Scientist: The target is the allosteric domain of a bacterial aspartate carbamoyltransferase regulatory chain: MIEITSLKNGIVIDHIKPGLGIKIFNLLNLDQLDDEVALILNANSSSQGKKDIVKIANNLDINLDAVSIIDPSATVNFIEEEKVVEKKQLELPEVSKGILKCQNPTCVSTTERNIESKFILIDKKEKMYKCAYCDHIYDVEE

The starting binder is a nanobody, numbered sequentially along its chain: QVQLVESGGGLVQAEGSLRLSCLVSGDVLELKNIGWYRQAPGKQREFVARILSSGYAIYADSVRGRFTISKDNSKKTLYLQMGSLQPEDTAVYYCRLQLRTAYWGQGTQVTVSS

The two are predicted to dock like this:
Amino acid sequence: MIEITSLKNGIVIDHIKPGLGIKIFNLLNLDQLDDEVALILNANSSSQGKKDIVKIANNLDINLDAVSIIDPSATVNFIEEEKVVEKKQLELPEVSKGILKCQNPTCVSTTERNIESKFILIDKKEKMYKCAYCDHIYDVEE
Amino acid sequence: QVQLVESGGGLVQAEGSLRLSCLVSGDVLELKNIGWYRQAPGKQREFVARILSSGYAIYADSVRGRFTISKDNSKKTLYLQMGSLQPEDTAVYYCRLQLRTAYWGQGTQVTVSS
Repeated sequence: MIEITSLKNGIVIDHIKPGLGIKIFNLLNLDQLDDEVALILNANSSSQGKKDIVKIANNLDINLDAVSIIDPSATVNFIEEEKVVEKKQLELPEVSKGILKCQNPTCVSTTERNIESKFILIDKKEKMYKCAYCDHIYDVEE
Repeated sequence: QVQLVESGGGLVQAEGSLRLSCLVSGDVLELKNIGWYRQAPGKQREFVARILSSGYAIYADSVRGRFTISKDNSKKTLYLQMGSLQPEDTAVYYCRLQLRTAYWGQGTQVTVSS
């Protein structure tokens, strides 16, 4: 068991499905922060067997939509003075900008450098998005 | 240099309201990682509220539902609207901005009389 010091202030993204922690880390560009970041892979979890964990010291300004798109089942805990002051239940955003990449190679958002991706949630239960430009369907669960 | 100046404190009766302001000066383009803390006499400083760049607000349980944090990036000002004030809210209120280091204001006294 690896022990990591508890945060005084910051964010803990907990109960991440195993294997998704590195995806969240990369999507949030956590390697570019000046703050201390911990990525813990395959931690023991009493509720799901194994989990990934991300801890970010001091910086509370993360893209929660990006986290929720990767793993909406994860828990986001905000820490102040070594206490959880808020737990955020994640929800798939109705509109996703700049997070997903359209898989249609002829889409204007993939062929033009100036166009930010835009996806619209069309089925919350099935976690399905539609590209706003070309209507290509994106299944988040893949 | 970054400087934080709080204002709006004072004496108020229980159940009253106050609005605190924190003016941020210096090379700060956007109010990020900014919030309110307070310290009552003889107690440790405690978290009150924080607002994210998205506008999402986080509150300590003791003030949730009574206080509202907000910001105006164009005026570089952080606000705390305090309602339903009680004597236990008496404290010096501090604005804190976290960059590479934490910047604190000098604080503004809030006193709630019964």

Colleague: All the structures and changes in binding here are computed predictions, not measurements.

Scientist: The first candidate is N33R, in CDR1, where the binder's N33 hydrogen-bonds to the backbone of target L60. Does binding get worse or better?

Colleague: Worse, the prediction says, and the candidate has no reliable placement on the target. Arginine may be too long to fit so close to the target's loop. The starting design remains our template, the best design so far.

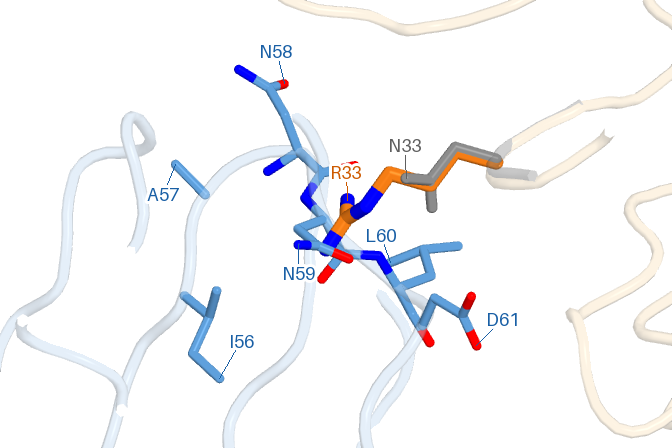
N33R overlaid on the template's pose near target N58 to D61, with the old side chain gray, the new one orange and target residues blue. Here and below, any dashes link polar atoms that lie close in one sampled model; the discussion ignores those that don't recur across predictions.

Scientist: In CDR2, the binder's A57 only grazes target E86. Does A57S strengthen binding?

Colleague: No, predicted binding stays about the same. Serine makes no lasting contact with the target, so its added hydroxyl probably has nothing to offer there. The template keeps alanine.

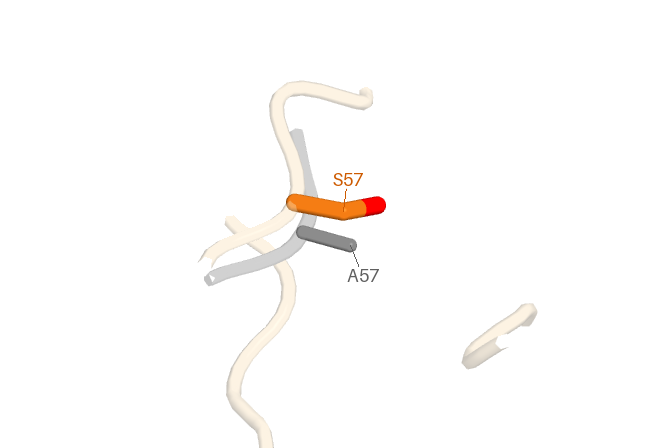
A57S, with no target residue close enough to be drawn.

Scientist: R96 in the binder's CDR3 just brushes target N9. Give me a call on R96K: keep, cut, or indifferent?

Colleague: Keep; predicted binding improves. Lysine retains the positive charge and the same faint contact with N9, so the local contacts don't explain the gain. Elsewhere, binder Y56 now rests against target F78, which may reflect a small shift in the fit. This becomes the template.

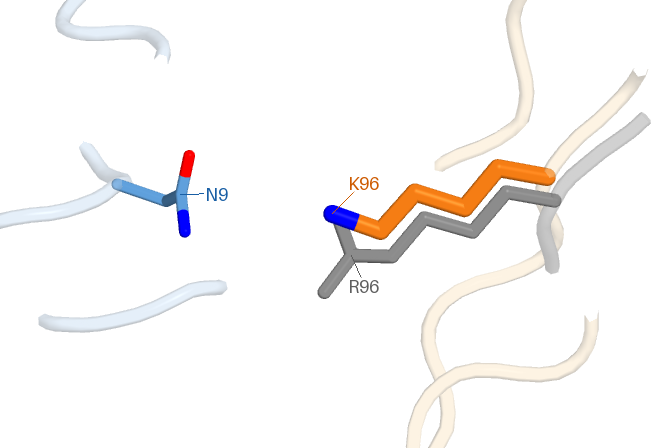
R96K beside target N9.

Scientist: The binder's I58, in CDR2, lies against F78, V85 and E86 on the target's strands. Would I58D outcompete the template?

Colleague: No, it is predicted to lose badly, with no dependable bound arrangement. Aspartate puts a negative charge against the hydrophobic F78 and V85 and next to the acidic E86. The likely cost is both lost packing and repulsion.

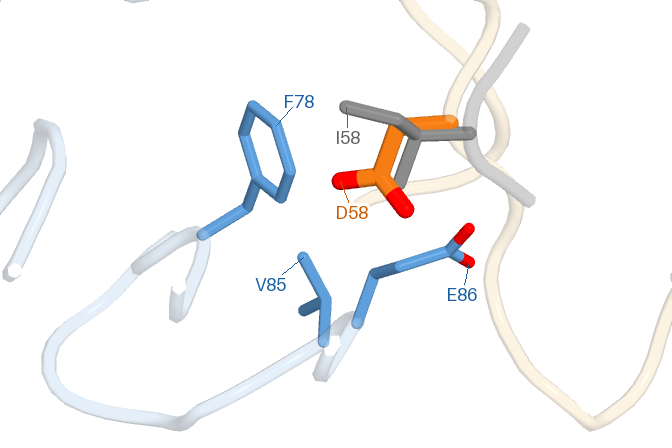
I58D overlaid on the template's pose, with target F78, V85 and E86.

Scientist: Nearby, binder Y56 touches target F78, E86 and K88 and hydrogen-bonds to E86, while I58 has the contacts just described. True or false: Y56R+I58L strengthens binding.

Colleague: False; predicted binding gets far weaker, and the complex cannot be modelled with confidence. Arginine could in principle pair with E86, but it gives up the aromatic ring and brings a positive charge toward K88. Leucine stays hydrophobic but branches differently. Either replacement could be responsible.

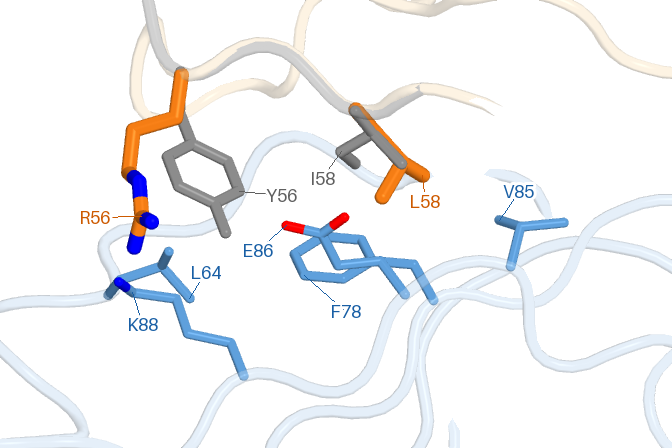
Y56R+I58L overlaid on the template's pose, with target L64, F78, V85, E86 and K88.

Scientist: In this template, binder N33 hydrogen-bonds to target N59 and the L60 backbone. S53, in CDR2, bonds to target D61 through both side-chain and backbone contacts. How would N33Q+S53N change engagement?

Colleague: It weakens the modelled engagement. Glutamine keeps the bond to L60 but merely leans on N59, and asparagine hardly reaches D61. Binder Y56 also loses touch with target F78. Both new side chains are larger and may upset the spacing these hydrogen bonds need, though their effects can't be separated.

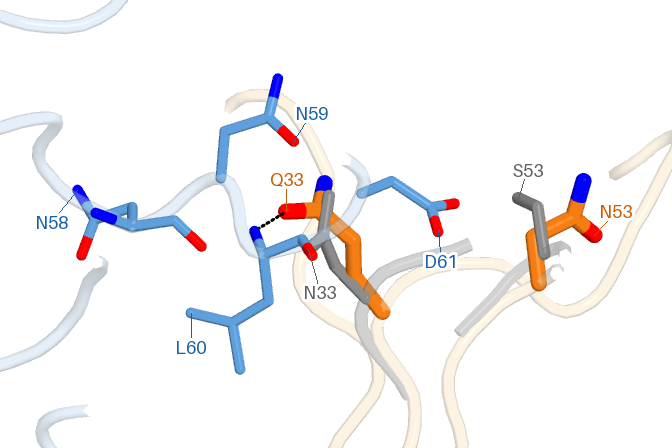
N33Q+S53N beside target N58, N59, L60 and D61.

Scientist: Take N33L alone, again replacing the asparagine that bonds to target N59 and L60. Is binding worse or better?

Colleague: Better, most likely. Leucine gives up those hydrogen bonds but nestles against target N59, L60 and D61. Binder R50 now touches and hydrogen-bonds to N59, and binder Y56 reaches target L64. In exchange, binder Y37 loses its bond to target E80, and binder R50 and L52 ease away from L60.

Leucine is close to asparagine in size, so I infer that this loop favors a compact nonpolar surface, with R50 taking over the polar role. N33L joins R96K in the template.

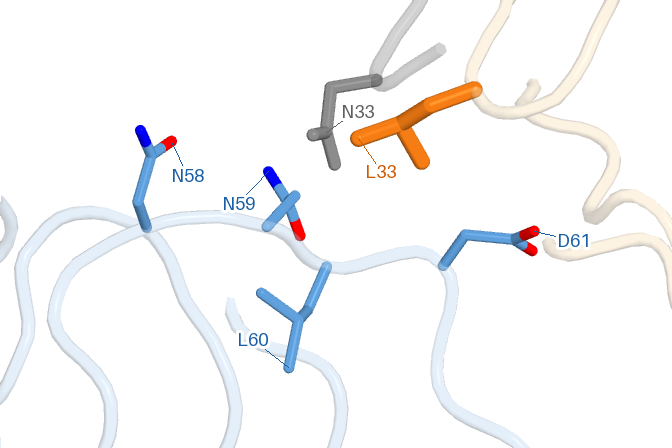
N33L beside target N58, N59, L60 and D61.

Scientist: Neither L29 in the binder's CDR1 nor A102 in its CDR3 has a steady contact with the target. Does L29S+A102D strengthen binding?

Colleague: Yes, it is predicted to. Neither new residue contacts the target steadily either, but binder Q98 gains a hydrogen bond to the backbone of target N59. The more polar side chains might alter how the binder's loops settle, although the contacts don't show how, or which replacement matters. Both go into the template.

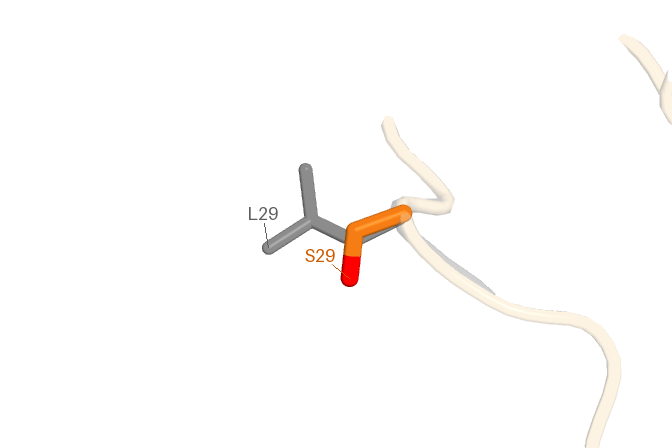
L29S, with no target residue close enough to be drawn.

Scientist: The binder's L52, in CDR2, now only skims target L60, D61, I62 and F78. Your call on L52P: keep, cut, or indifferent?

Colleague: Cut; predicted binding worsens sharply, and no convincing complex emerges. Such light contacts hardly account for that. Proline restricts the backbone and removes its amide hydrogen, so it may distort the loop carrying binder S53 and Y56.

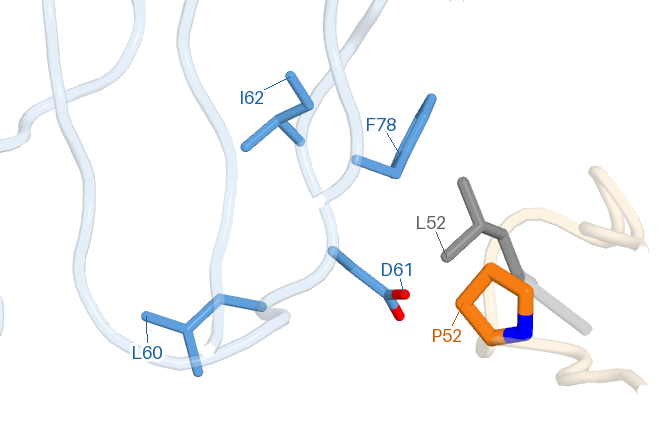
L52P beside target L60, D61, I62 and F78.

Scientist: Binder S53 still has its backbone and side-chain hydrogen bonds with target D61. Would S53K outcompete the template?

Colleague: No, it would plausibly lose by a wide margin, and its position on the target is uncertain. Lysine complements aspartate in charge, but serine bonds at close range. A long side chain probably cannot preserve that geometry, which also fits the loosened contact with asparagine here.

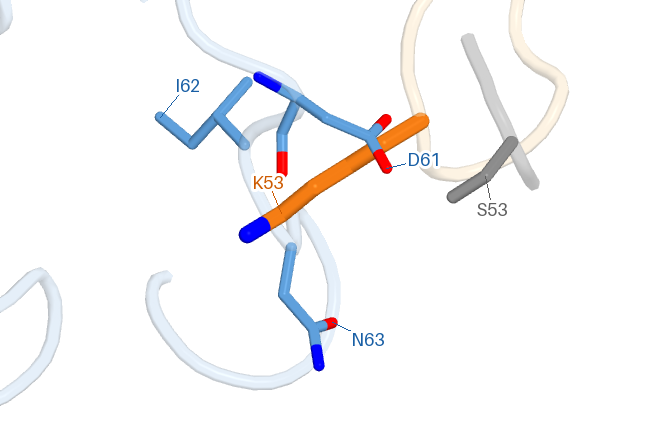
S53K overlaid on the template's pose, with target D61, I62 and N63.

Scientist: Binder L33 sits against target N59, L60 and D61. R50, in CDR2, touches and hydrogen-bonds to N59 and forms a salt bridge with target E80. True or false: L33N+R50N strengthens binding.

Colleague: False; computed binding is much weaker, with no trustworthy docked arrangement. Returning to asparagine at 33 gives up leucine's packing, while asparagine at 50 is neutral and probably too short to span N59 and E80. Earlier templates tolerated N33, so I suspect the loss of R50, but this pair doesn't isolate it.

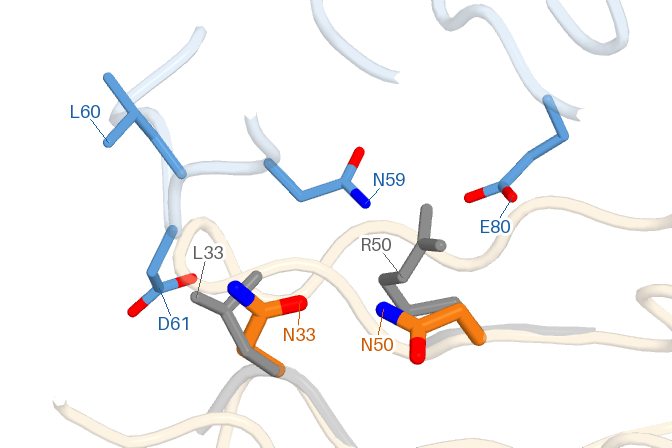
L33N+R50N overlaid on the template's pose, with target N59, L60, D61 and E80.

Scientist: How would L33N+Y56R change engagement? Binder L33 covers that same loop, and Y56 now touches target L64, F78, E86 and K88, with its hydrogen bond to E86.

Colleague: It greatly weakens predicted engagement, leaving the binding mode unresolved. The pair removes packing residues from both the loop side and the strand side of the site. Both candidates containing Y56R fare very poorly in the predictions, which casts suspicion on it, but each carries a second replacement.

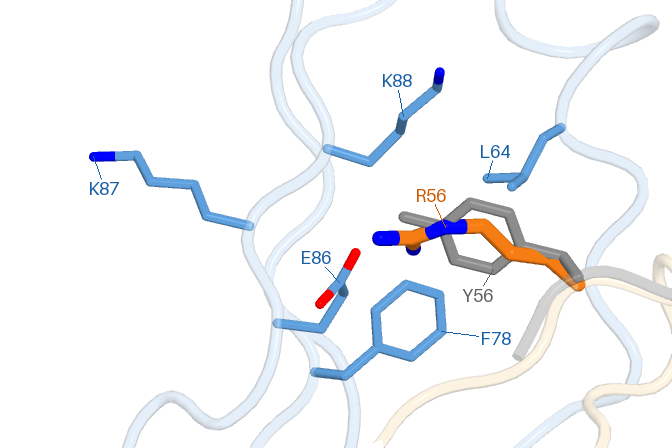
Y56R overlaid on the template's pose, with target L64, F78, E86, K87 and K88.

Scientist: Then consider Y56F alone, which keeps the ring that touches target L64, F78 and K88 and removes only the hydroxyl. Worse or better?

Colleague: Far worse, by the prediction, and the binder has no well-defined place on the target. Phenylalanine cannot make tyrosine's hydrogen bond to target E86. That suggests the bond is important and an aromatic ring alone is not enough.

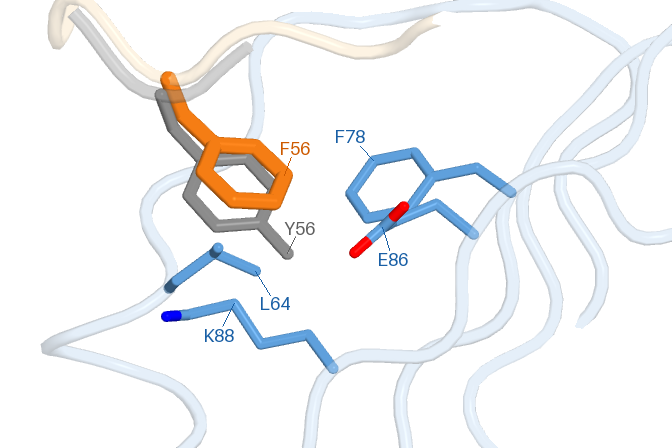
Y56F beside target L64, F78, E86 and K88.

Scientist: Binder L33 and S53 both meet target D61, the leucine by packing that extends to N59 and L60, the serine by hydrogen bonds. Does L33R+S53E strengthen binding?

Colleague: No, binding is expected to get far weaker, and no credible fit is found. Glutamate brings a negative charge toward D61 and is much longer than serine. Arginine at 33 was already unfavorable in the starting design. Both may contribute.

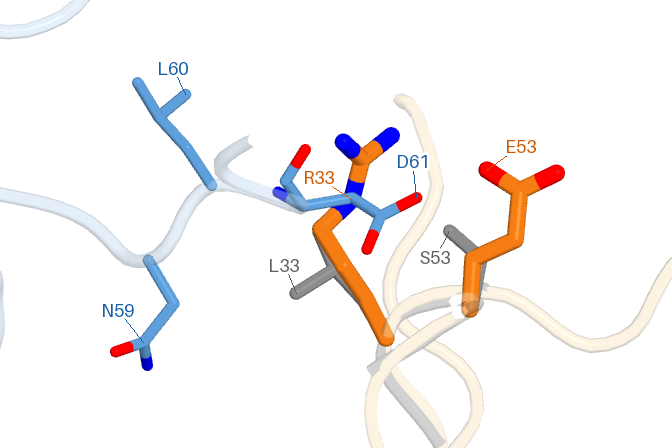
L33R+S53E overlaid on the template's pose, with target N59, L60 and D61.

Scientist: Binder R50 links target N59 and E80, and S53 holds target D61. Keep, cut, or indifferent on R50Y+S53H?

Colleague: Cut; predicted binding falls steeply, and the modelled placement is unreliable. Tyrosine cannot form the salt bridge with E80, and histidine puts a ring where a small hydroxyl fitted. The blame can't be divided, though every candidate that enlarges S53 is predicted to bind less well.

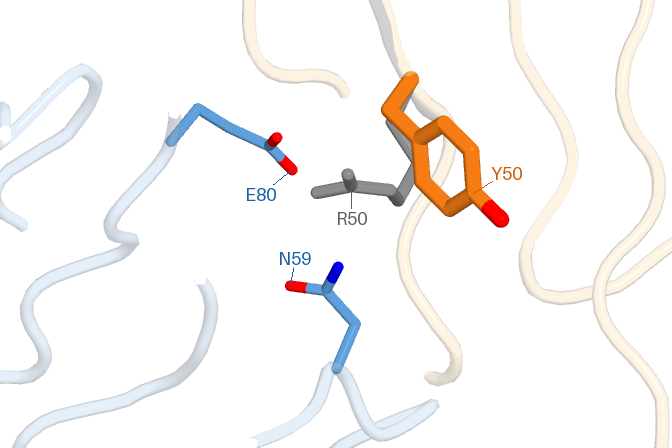
R50Y overlaid on the template's pose, with target N59 and E80.

Scientist: Would Y56W outcompete the template? It replaces the binder tyrosine that contacts target L64, F78 and K88 and bonds to E86.

Colleague: No, it is predicted to lose heavily. Tryptophan still lies against L64 and K88, but the contacts with F78 and E86 are gone, including the hydrogen bond. Binder K32 also loses its contact with target D61. The larger ring apparently cannot reproduce tyrosine's combination of shape and hydrogen bonding.

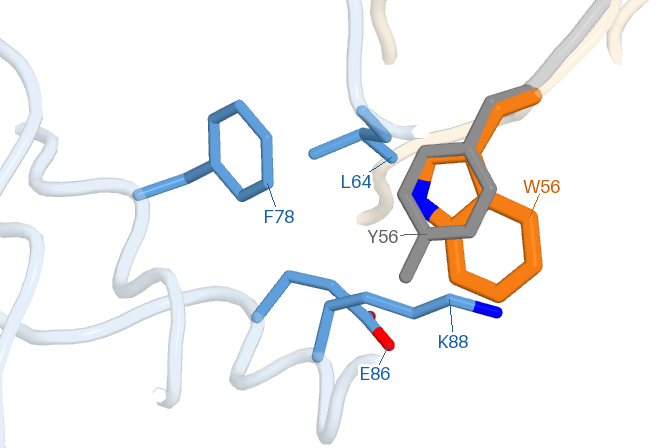
Y56W beside target L64, F78, E86 and K88.

Scientist: Which design comes out best overall?

Colleague: The template carrying L29S+N33L+R96K+A102D. It is predicted to bind far better than the starting design, with moderate confidence in the modelled interface.

Its sequence is: QVQLVESGGGLVQAEGSLRLSCLVSGDVSELKLIGWYRQAPGKQREFVARILSSGYAIYADSVRGRFTISKDNSKKTLYLQMGSLQPEDTAVYYCKLQLRTDYWGQGTQVTVSS

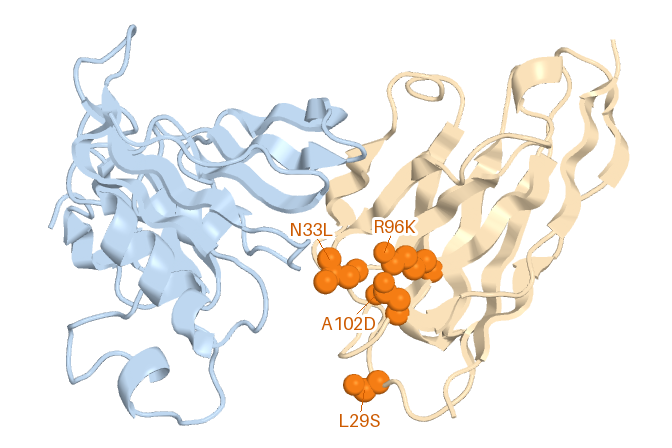
The whole final complex, with the target pale blue, the binder pale orange and the side chains that differ from the start as orange spheres.

Scientist: So what does this target want from a binder?

Colleague: At the target's N59 to D61 loop, the predictions favor a compact hydrophobic leucine at binder position 33 and a small hydrogen-bonding serine at 53. Binder K32 and Q98 add contacts with D61 and the N59 backbone. A long, positive arginine at 50 connects that loop to target E80.

On the target's strands, they favor tyrosine at binder position 56, with its ring against L64, F78 and K88 and its hydroxyl bonded to E86, and a hydrophobic isoleucine at 58 against F78 and E86. In the binder's framework, F47 rests on target E80 and V85 and bonds through its backbone to E81, while R64 bonds to the V85 backbone and pairs with E86. Neither framework residue is varied here. Lysine at 96 and the S29 and D102 pair are favored too, probably indirectly.

The predictions argue against arginine at 33, proline at 52, larger side chains at 53, swapping tyrosine for another aromatic at 56, and a negative charge at 58. Replacing R50 also looks risky, though it only appears in pairs. Although the site is rich in acidic residues, adding positive charge does not appear to make up for a poorer fit.